# Fitting a minibinder to a mannose-6-phosphate isomerase-type domain

The chemical problem at this site is how to cover a surface built largely from β-strands. Its aliphatic and aromatic side chains can be shielded from water, but they lie among lysines, arginines and backbone polar groups that are costly to bury without a partner. The target is a mannose-6-phosphate isomerase type II C-terminal domain-containing protein, and the binder is a 75-residue miniprotein.

Target sequence, possibly a single domain of the protein: MKIVKKPWGQETWFAFTKYYVGKILFIKKGHRLSRQFHRVKHETIYTLKGKYIMELRNSKKIMKEGSVIVIPPKKIHRMYAKYGDITLVEASTPQVEDVVRLEDDYGRNK

Starting binder: QSLFDDPEIRRKILLIAAMIGAAALYLRTGDPNAAIRYLLRQAKRIGGVEVYYEGPEELPEDVENDEELDATLRQ

Predicted complex (target, then binder):
């Protein structure tokens, strides 16, 4: 397993193959990830613990424990841990560097 | 005794496996509808899983062209 620290928390990569990638995301309360999309990466995100706001291009959804959201390529999204710490599971296709950041609280969109 | 005997743990394991399967299916086929149908079918069999899907957006031409978007975001 590989642990990647982030300004908002950390990722634990529990699977990394040429066919798929599995990650656990821990996001600290009050932090929000980049507003971003992927060119070719397809992912699904399962809310393992806590709840958060998924900000889509024209709407916001409260994602509760037990819910899953599909993020296909070219879908603008941002995750915001408004209510508390959250633990998410991400499963995706293997294009791990496929991120276009439109906005980022930590300056990584440059 | 076994972690798989706990119904909540079993549902989580099965769901994560289904999510990984959907990713692998999409990579192999390039067919987002096949991957989504697979995921929805597995979620239904597992039970108690809400799946949200709105499909891909048509990005503006300049957003699909990273160079122009990067220039905008660098302001």
């Amino acid at each position: 397993m590989k642990i990647v620290k982030k300004p908002w928390g950390q990722e634990t990569w529990f699977a990394f193959t040429k066919y798929y990638v599995g990650k656990i995301l821990f996001i600290k309360k009050g932090h929000r990830l980049s507003r971003q999309f992927h060119r070719v990466k397809h992912e699904t995100i399962y809310t393992l613990k806590g709840k958060y706001i998924m900000e889509l291009r024209n709407s916001k959804k409260i994602m509760k424990e037990g819910s899953v959201i599909v993020i296909p390529p070219k879908k603008i999204h941002r995750m915001y841990a408004k209510y508390g710490d959250i633990t998410l599971v991400e499963a995706s296709t293997p294009q791990v560097e496929d991120v276009v950041r439109l906005e980022d609280d930590y300056g990584r969109n440059k | 005794q076994s972690l798989f005997d706990d119904p909540e743990i079993r549902r989580k394991i099965l769901l994560i496996a289904a999510m990984i399967g959907a990713a692998a299916l999409y990579l192999r086929t390039g067919d987002p509808n096949a991957a989504i149908r697979y995921l929805l079918r597995q979620a239904k069999r597992i039970g108690g899983v809400e799946v949200y899907y709105e499909g891909p957006e048509e990005l503006p031409e300049d957003v699909e062209n990273d160079e122009e978007l990067d220039a905008t975001l660098r302001q």

All structures and binding effects here are computed predictions rather than measurements. Each mutant is built from and compared with the template, meaning the best binder so far, and every change is in the binder.

## 1. Glu50Ser and Tyr52Pro

Both positions lie on the binder's strand. Glu50 makes a backbone hydrogen bond with target Val68, while Tyr52 pairs with the backbone of target Val68 and Val70 and rests against Lys61, Met63, Ser67 and Ile69.

The result is a predicted loss, so the starting binder remains the template. No reliable binding mode emerges. Proline lacks the amide hydrogen used in strand pairing, which makes it the likelier culprit, although the two changes are not separated here.

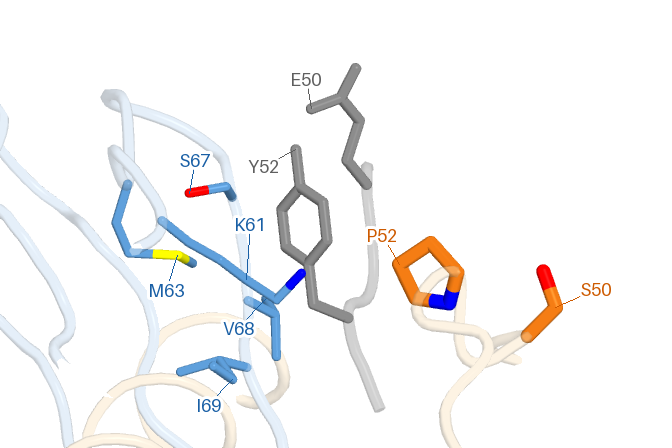
Tyr52Pro and Glu50Ser are overlaid on the template's pose, with old side chains in gray, new ones in orange, and target Lys61, Met63, Ser67, Val68 and Ile69 in blue. Each close-up shows one of several predicted models, with close polar atoms joined by dashes; the text follows the consensus of the predictions, so the two can differ.

## 2. Lys12Arg and Met19Tyr

On the binder's first helix, Lys12 lies against target Tyr46 and Leu48. Met19 reaches among target Thr44, Ile45, Tyr46, Val89 and Ala91.

Predicted affinity decreases, and neither change is kept. The mutant's placement is uncertain. A rigid tyrosine ring may not fit where flexible methionine does, but arginine's broader tip could also contribute.

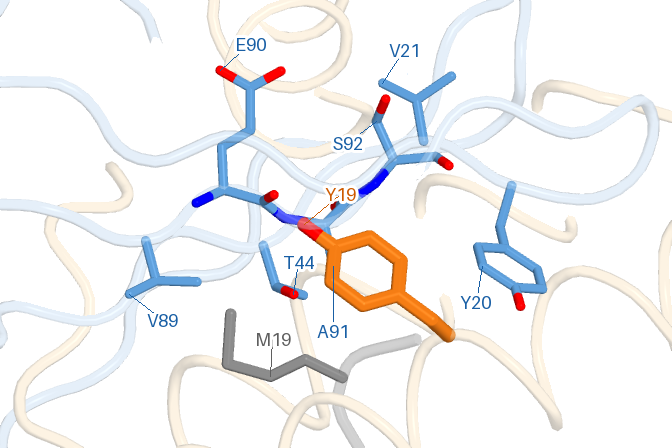
Met19Tyr is superimposed on the template's pose near target Tyr20, Thr44, Val89 and Ala91.

## 3. Tyr52Asp

Tyr52 now changes alone, giving up the ring that lies along target Lys61, Met63, Ser67 and Ile69.

The modelled interaction gets weaker, and tyrosine stays. There is no dependable complex to inspect, but aspartate is a poor strand former and offers little nonpolar surface. Any attraction to the nearby target lysine apparently fails to compensate.

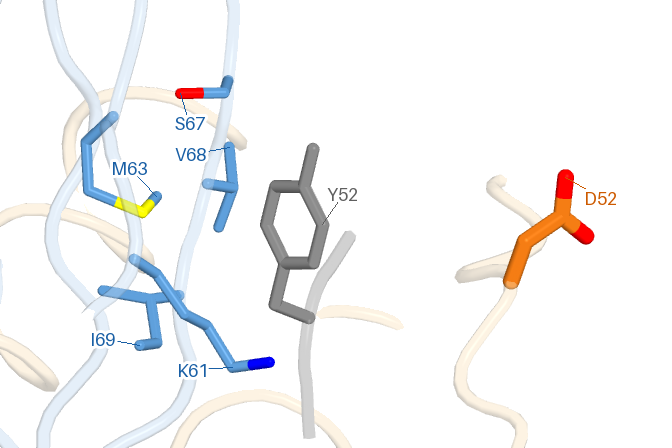
Tyr52Asp is laid onto the template's pose beside target Lys61, Met63, Ser67 and Ile69.

## 4. Tyr52Leu

Leucine puts a nonpolar side chain at the same strand position, where tyrosine covers target Met63 and Ile69.

This too is a predicted loss and is dropped, with no convincing bound arrangement. Taken with the proline and aspartate mutants, it suggests that hydrophobicity alone is insufficient, and that tyrosine's flat shape, reach or preference for strands matters.

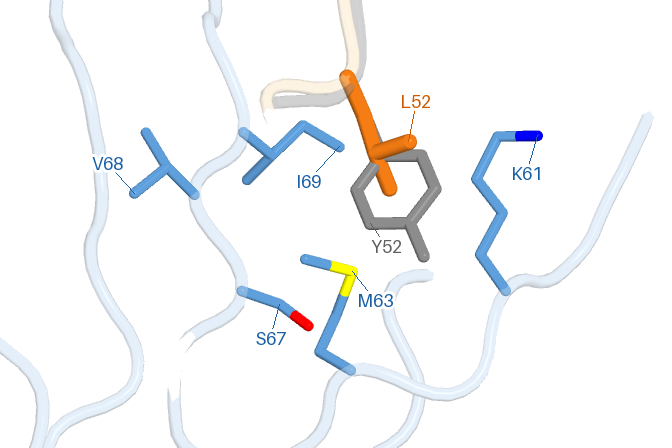
Tyr52Leu appears with target Lys61, Met63, Ser67, Val68 and Ile69.

## 5. Ile36Ala

Ile36 sits on the binder's second helix and has no consistent contact with the target.

Predicted affinity increases, and this mutant becomes the template. Ala36 only grazes target Val70, but contacts appear elsewhere. Binder Leu39 meets target Thr44, and binder Glu54 rests on target Ile69 and forms a backbone hydrogen bond with Val70. Removing bulk probably lets the surrounding structure settle closer to the target.

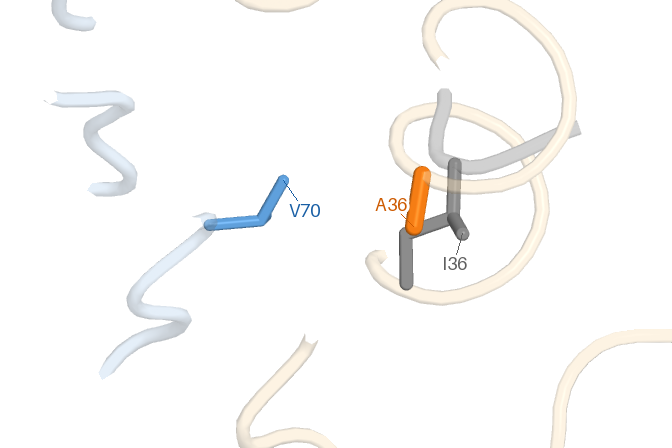
Ile36Ala is shown beside target Val70.

## 6. Tyr53Gly

Tyr53, in the loop just after the binder's strand, lies against target Val70 and Pro72. Glycine removes its side chain entirely.

A large predicted loss follows, leaving the template as it is. The mutant cannot be placed with confidence. It plausibly pays twice, by uncovering a nonpolar patch and by loosening the backbone next to the paired strand.

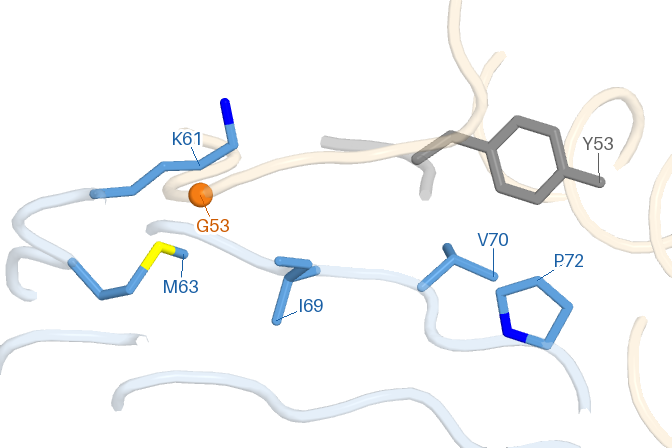
Tyr53Gly is overlaid on the template's pose near target Ile69, Val70 and Pro72.

## 7. Tyr26Leu

Near the end of the first helix, Tyr26 contacts target His42, Pro73 and Thr93.

With leucine, the modelled interaction gets much weaker, so the change is discarded. No trustworthy geometry is available. Aromatic faces generally stack well against histidine and proline rings, and a shorter, branched side chain probably cannot reproduce that fit.

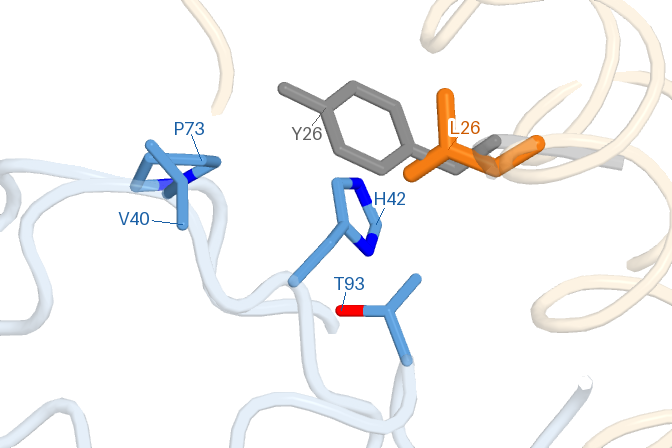
Target Val40, His42, Pro73 and Thr93 are drawn around Tyr26Leu.

## 8. Met19Arg

In the template, Met19 extends from the first helix into a patch formed by target Thr44, Ile45, Tyr46, Val89, Glu90 and Ala91.

Predicted affinity decreases sharply, and methionine is retained. Although the bound structure is unresolved, the cost of burying a charge is a reasonable explanation. Target Glu90 need not offer a salt bridge, since neighbouring side chains on a strand usually point to opposite faces.

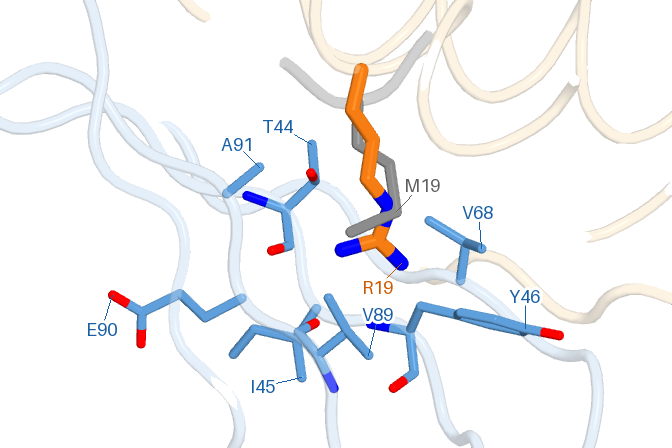
Met19Arg is superimposed on the template's pose among target Thr44, Tyr46, Val89, Glu90 and Ala91.

## 9. Ala23His

One helical turn beyond binder Met19, the methyl group of Ala23 sits against target Ser92 and Thr93.

Histidine brings a predicted loss and is not carried forward. No clear docking arrangement results. The helix probably passes too close to the target here to accommodate a ring without shifting.

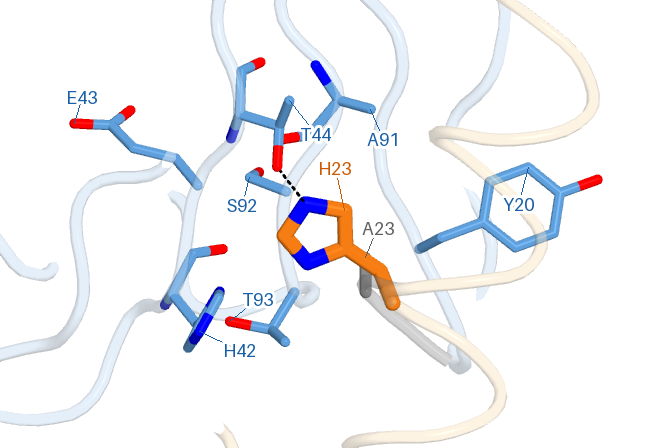
Ala23His is shown with target His42, Thr44, Ala91, Ser92 and Thr93.

## 10. Val49Asn

Val49 lies just before the binder's strand and makes only glancing contact with target Gly66 and Val68.

The modelled interaction becomes far weaker, so valine stays. The mutant has no reliable pose, and such light contacts do not explain so large an effect. Valine may instead support the binder's own fold or hold the start of the strand in an extended shape.

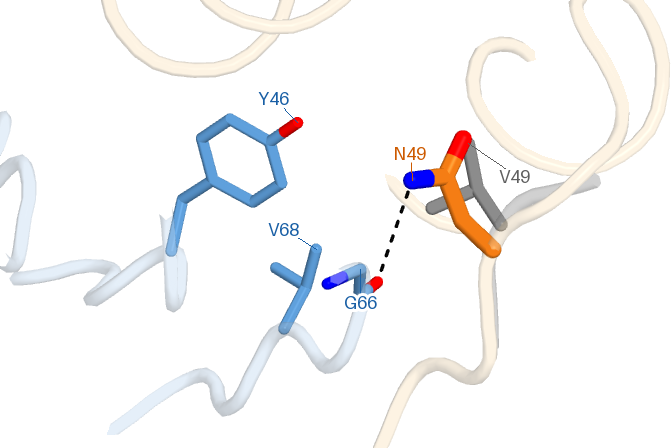
Val49Asn appears alongside target Tyr46, Gly66 and Val68.

## 11. Tyr53Trp

This change enlarges the aromatic loop residue that covers target Val70 and Pro72.

The predicted loss is large, and the template keeps its tyrosine. How the mutant would sit is unclear. Since glycine and tryptophan both fare badly, the position seems to need a particular size and shape, and perhaps the hydroxyl too.

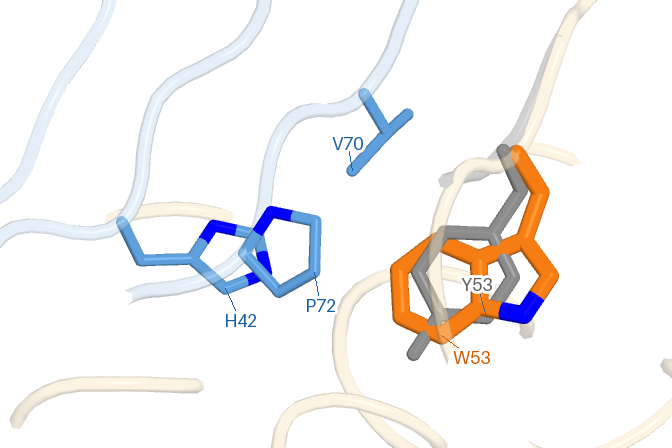
Tyr53Trp is drawn with target His42, Val70 and Pro72.

## 12. Pro32Ala

Pro32, at the start of the second helix, brushes target His42 and Pro72.

Alanine gives a predicted gain and joins Ala36 in the template. It makes the same light contacts, so the interface offers no obvious explanation. Releasing proline's backbone constraint may allow a small adjustment of the helix.

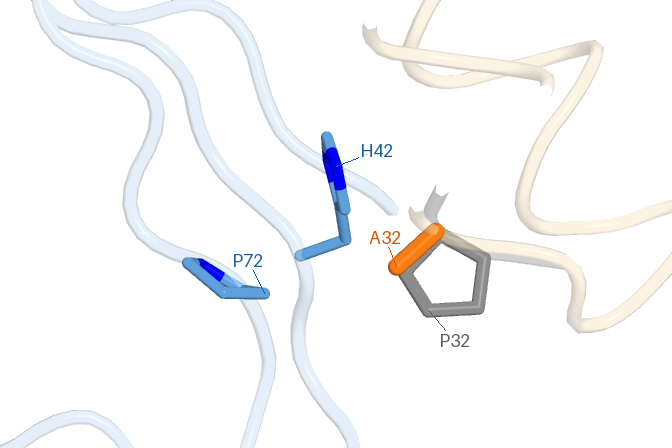
Pro32Ala is shown near target His42 and Pro72.

## 13. Glu50Thr

Glu50 engages the target through the backbone of the binder's strand, hydrogen bonding with target Val68.

The modelled interaction gets stronger, and the change is carried forward. Thr50 keeps that pairing and adds a backbone hydrogen bond with target Gly66. Threonine is β-branched and favors extended conformations, so it probably helps to order the strand. Serine lacks that branch, though its effect in the first mutant cannot be separated from that of the proline.

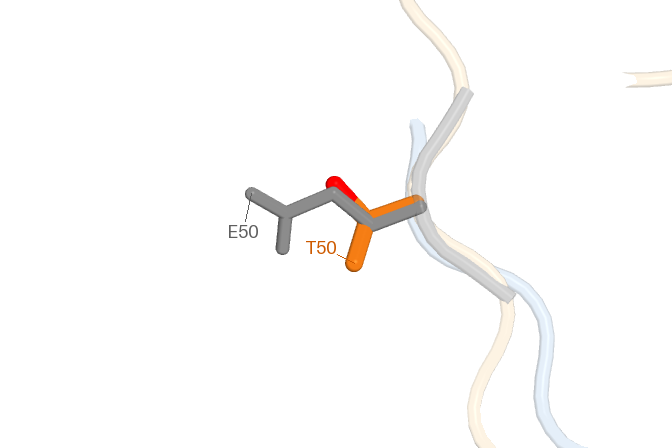
Glu50Thr is shown with no target residue close enough to draw.

## 14. Glu54Asn and Asp66Pro

In the current template, loop residue Glu54 rests on target Leu56. Asp66, on the third helix, has no lasting target contact.

Together the changes cause a large predicted loss, and the template is unchanged. Asn54 still touches target Leu56 and makes a backbone hydrogen bond with Val70, so the contacts do not account for the result. Losing negative charge near target Lys61 and Lys75, Glu54's salt-bridge partners in the starting design, may matter. A contribution from the proline cannot be excluded.

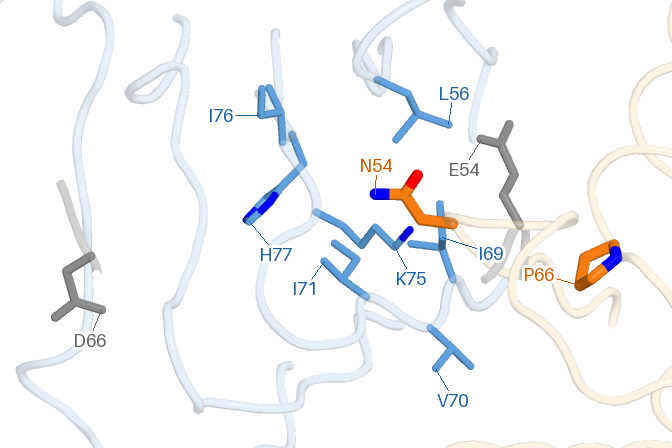
The Glu54Asn and Asp66Pro mutant is shown with target Leu56, Ile69, Val70 and Lys75.

## 15. Glu57Ile

Loop residue Glu57 has no persistent target contact in this template, although it forms a salt bridge with target Lys75 in the starting design.

Predicted affinity decreases, so glutamate remains. Ile57 finds no steady partner either. The change may sacrifice a loose electrostatic attraction while leaving a nonpolar group in water.

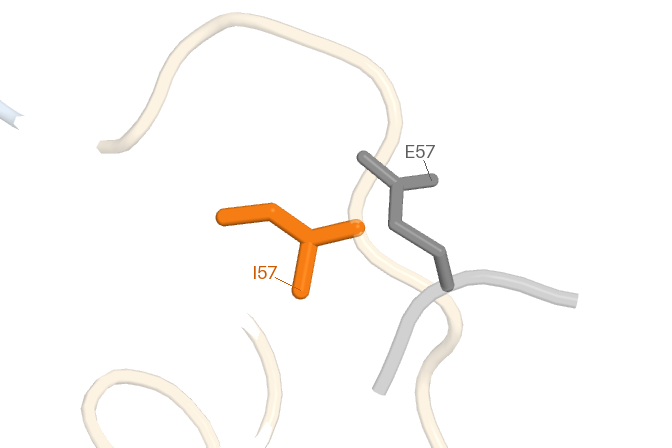
Glu57Ile is shown with the template laid onto the mutant's pose and no target residue near enough to draw.

## 16. Leu15Thr and Asp66Pro

Leu15, on the first helix, contacts target Tyr46 and Val68. Asp66 still has no regular partner on the target.

The pair yields a predicted gain, and both changes enter the template. Thr15 retains only target Tyr46, while Pro66 lightly touches target Leu102. Binder Leu59 now meets target Phe37 and Lys74, whereas binder Ala23 and Leu39 lose contact with target Thr93 and Thr44, respectively.

The binder seems to shift, trading some helix packing for loop packing, and neither change can be credited alone. Because Pro66 is tolerated here, Glu54Asn becomes the likelier cause of the loss in mutant 14.

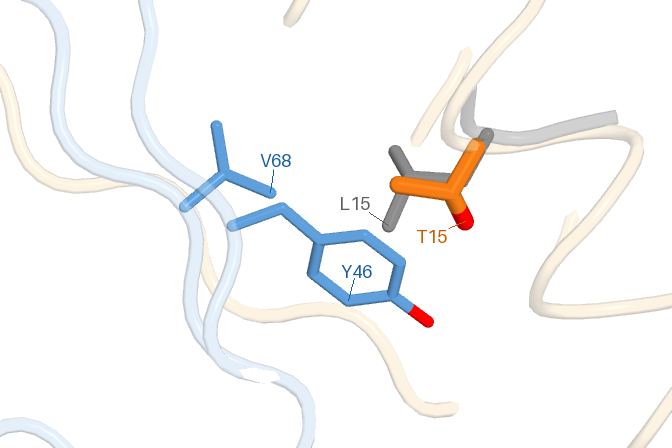
Leu15Thr is drawn beside target Tyr46 and Val68.

## 17. Gly55Tyr

Gly55 lies in the loop after the strand, where its backbone hydrogen bonds to target Lys75.

The modelled interaction gets weaker, and glycine is kept. Tyr55 loses that bond and only skims target Pro72 and Lys75. Binder Glu54 leaves target Lys61 for Ile69, Lys75 and a backbone bond with Val70, while binder Tyr53 loses target Pro72. Glycine probably permits a loop shape that tyrosine disturbs.

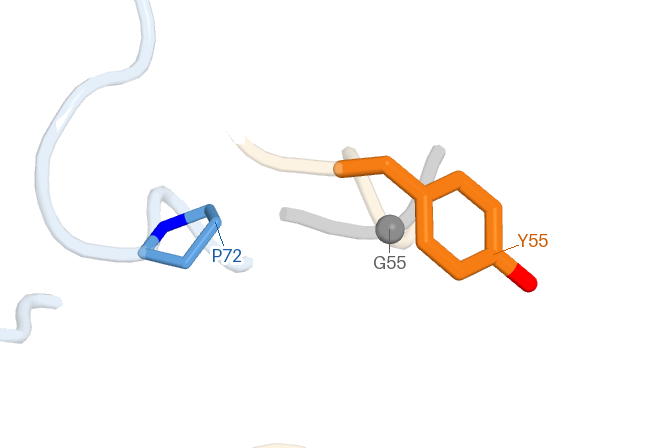
Gly55Tyr appears next to target Pro72.

## 18. Ala23Tyr and Pro66Trp

Ala23 on the first helix sits against target Ser92, and Pro66 on the third just reaches target Leu102.

Predicted affinity decreases steeply, and neither change is adopted. Yet the new contacts are extensive. Tyr23 hydrogen bonds to target His42, Glu43 and Thr44 and presses against Ala91, Ser92 and Thr93, while Trp66 covers target Phe37, Val100 and Leu102.

The cost shows along the first helix, where binder Met19, Tyr26 and Leu27 lose target Ile45, Pro73 and Thr93, respectively. Binder Lys12 gains a salt bridge with target Glu65, but binder Glu8 also approaches that like charge. A ring at position 23 probably displaces the helix, consistent with Ala23His, although tryptophan may share the blame.

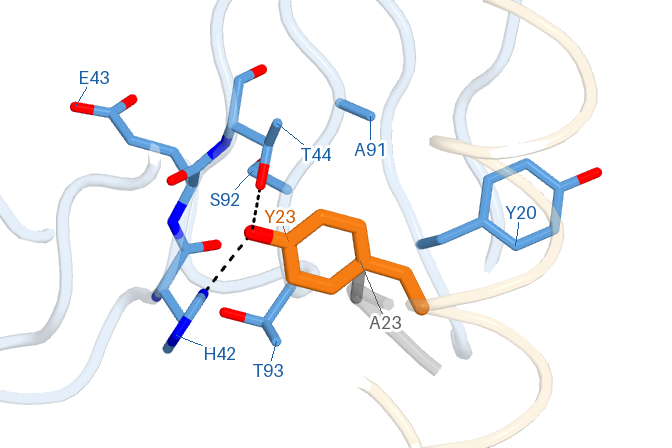
Ala23Tyr is shown among target His42, Glu43, Thr44, Ala91, Ser92 and Thr93.

## What this target wants from a binder

The best design is mutant 16, which carries Leu15Thr, Pro32Ala, Ile36Ala, Glu50Thr and Asp66Pro. It shows a large predicted gain over the start, and its interface is modelled with confidence.

Final binder: QSLFDDPEIRRKILTIAAMIGAAALYLRTGDANAAARYLLRQAKRIGGVTVYYEGPEELPEDVENPEELDATLRQ

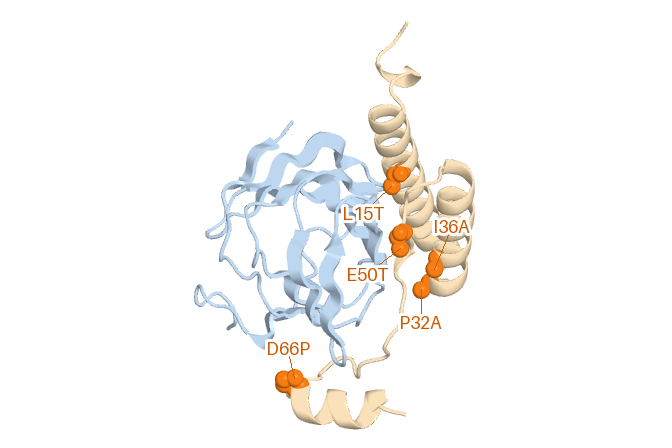
The whole complex is shown with the target in pale blue, the binder in pale orange, and side chains that differ from the start as orange spheres.

The predictions favor a closely fitted, mostly nonpolar helix face. Binder Lys12, Thr15 and Ile16 gather around target Tyr46, while binder Ile20 and Leu27 meet target Tyr20 and Tyr19. On this face, the preferred residues are a flexible, uncharged methionine at 19, a small alanine at 23 and an aromatic tyrosine at 26.

They also favor a binder strand paired with target Gly66, Val68 and Val70, with β-branched residues at binder positions 49 and 50 and tyrosines at 52 and 53. The following loop appears to do best with Gly55 and with acidic side chains at 54 and 57, facing target Lys61 and Lys75. On the binder's second helix, alanine is preferred at 32 and 36 despite little direct contact.

The changes to avoid, on these predictions, are a buried charge at binder position 19, a ring at 23 or 55, proline in the paired strand, and the assumption that any hydrophobic residue can replace an interface tyrosine. Added contacts seem to be worth little when they unseat the helix or loop that already fits.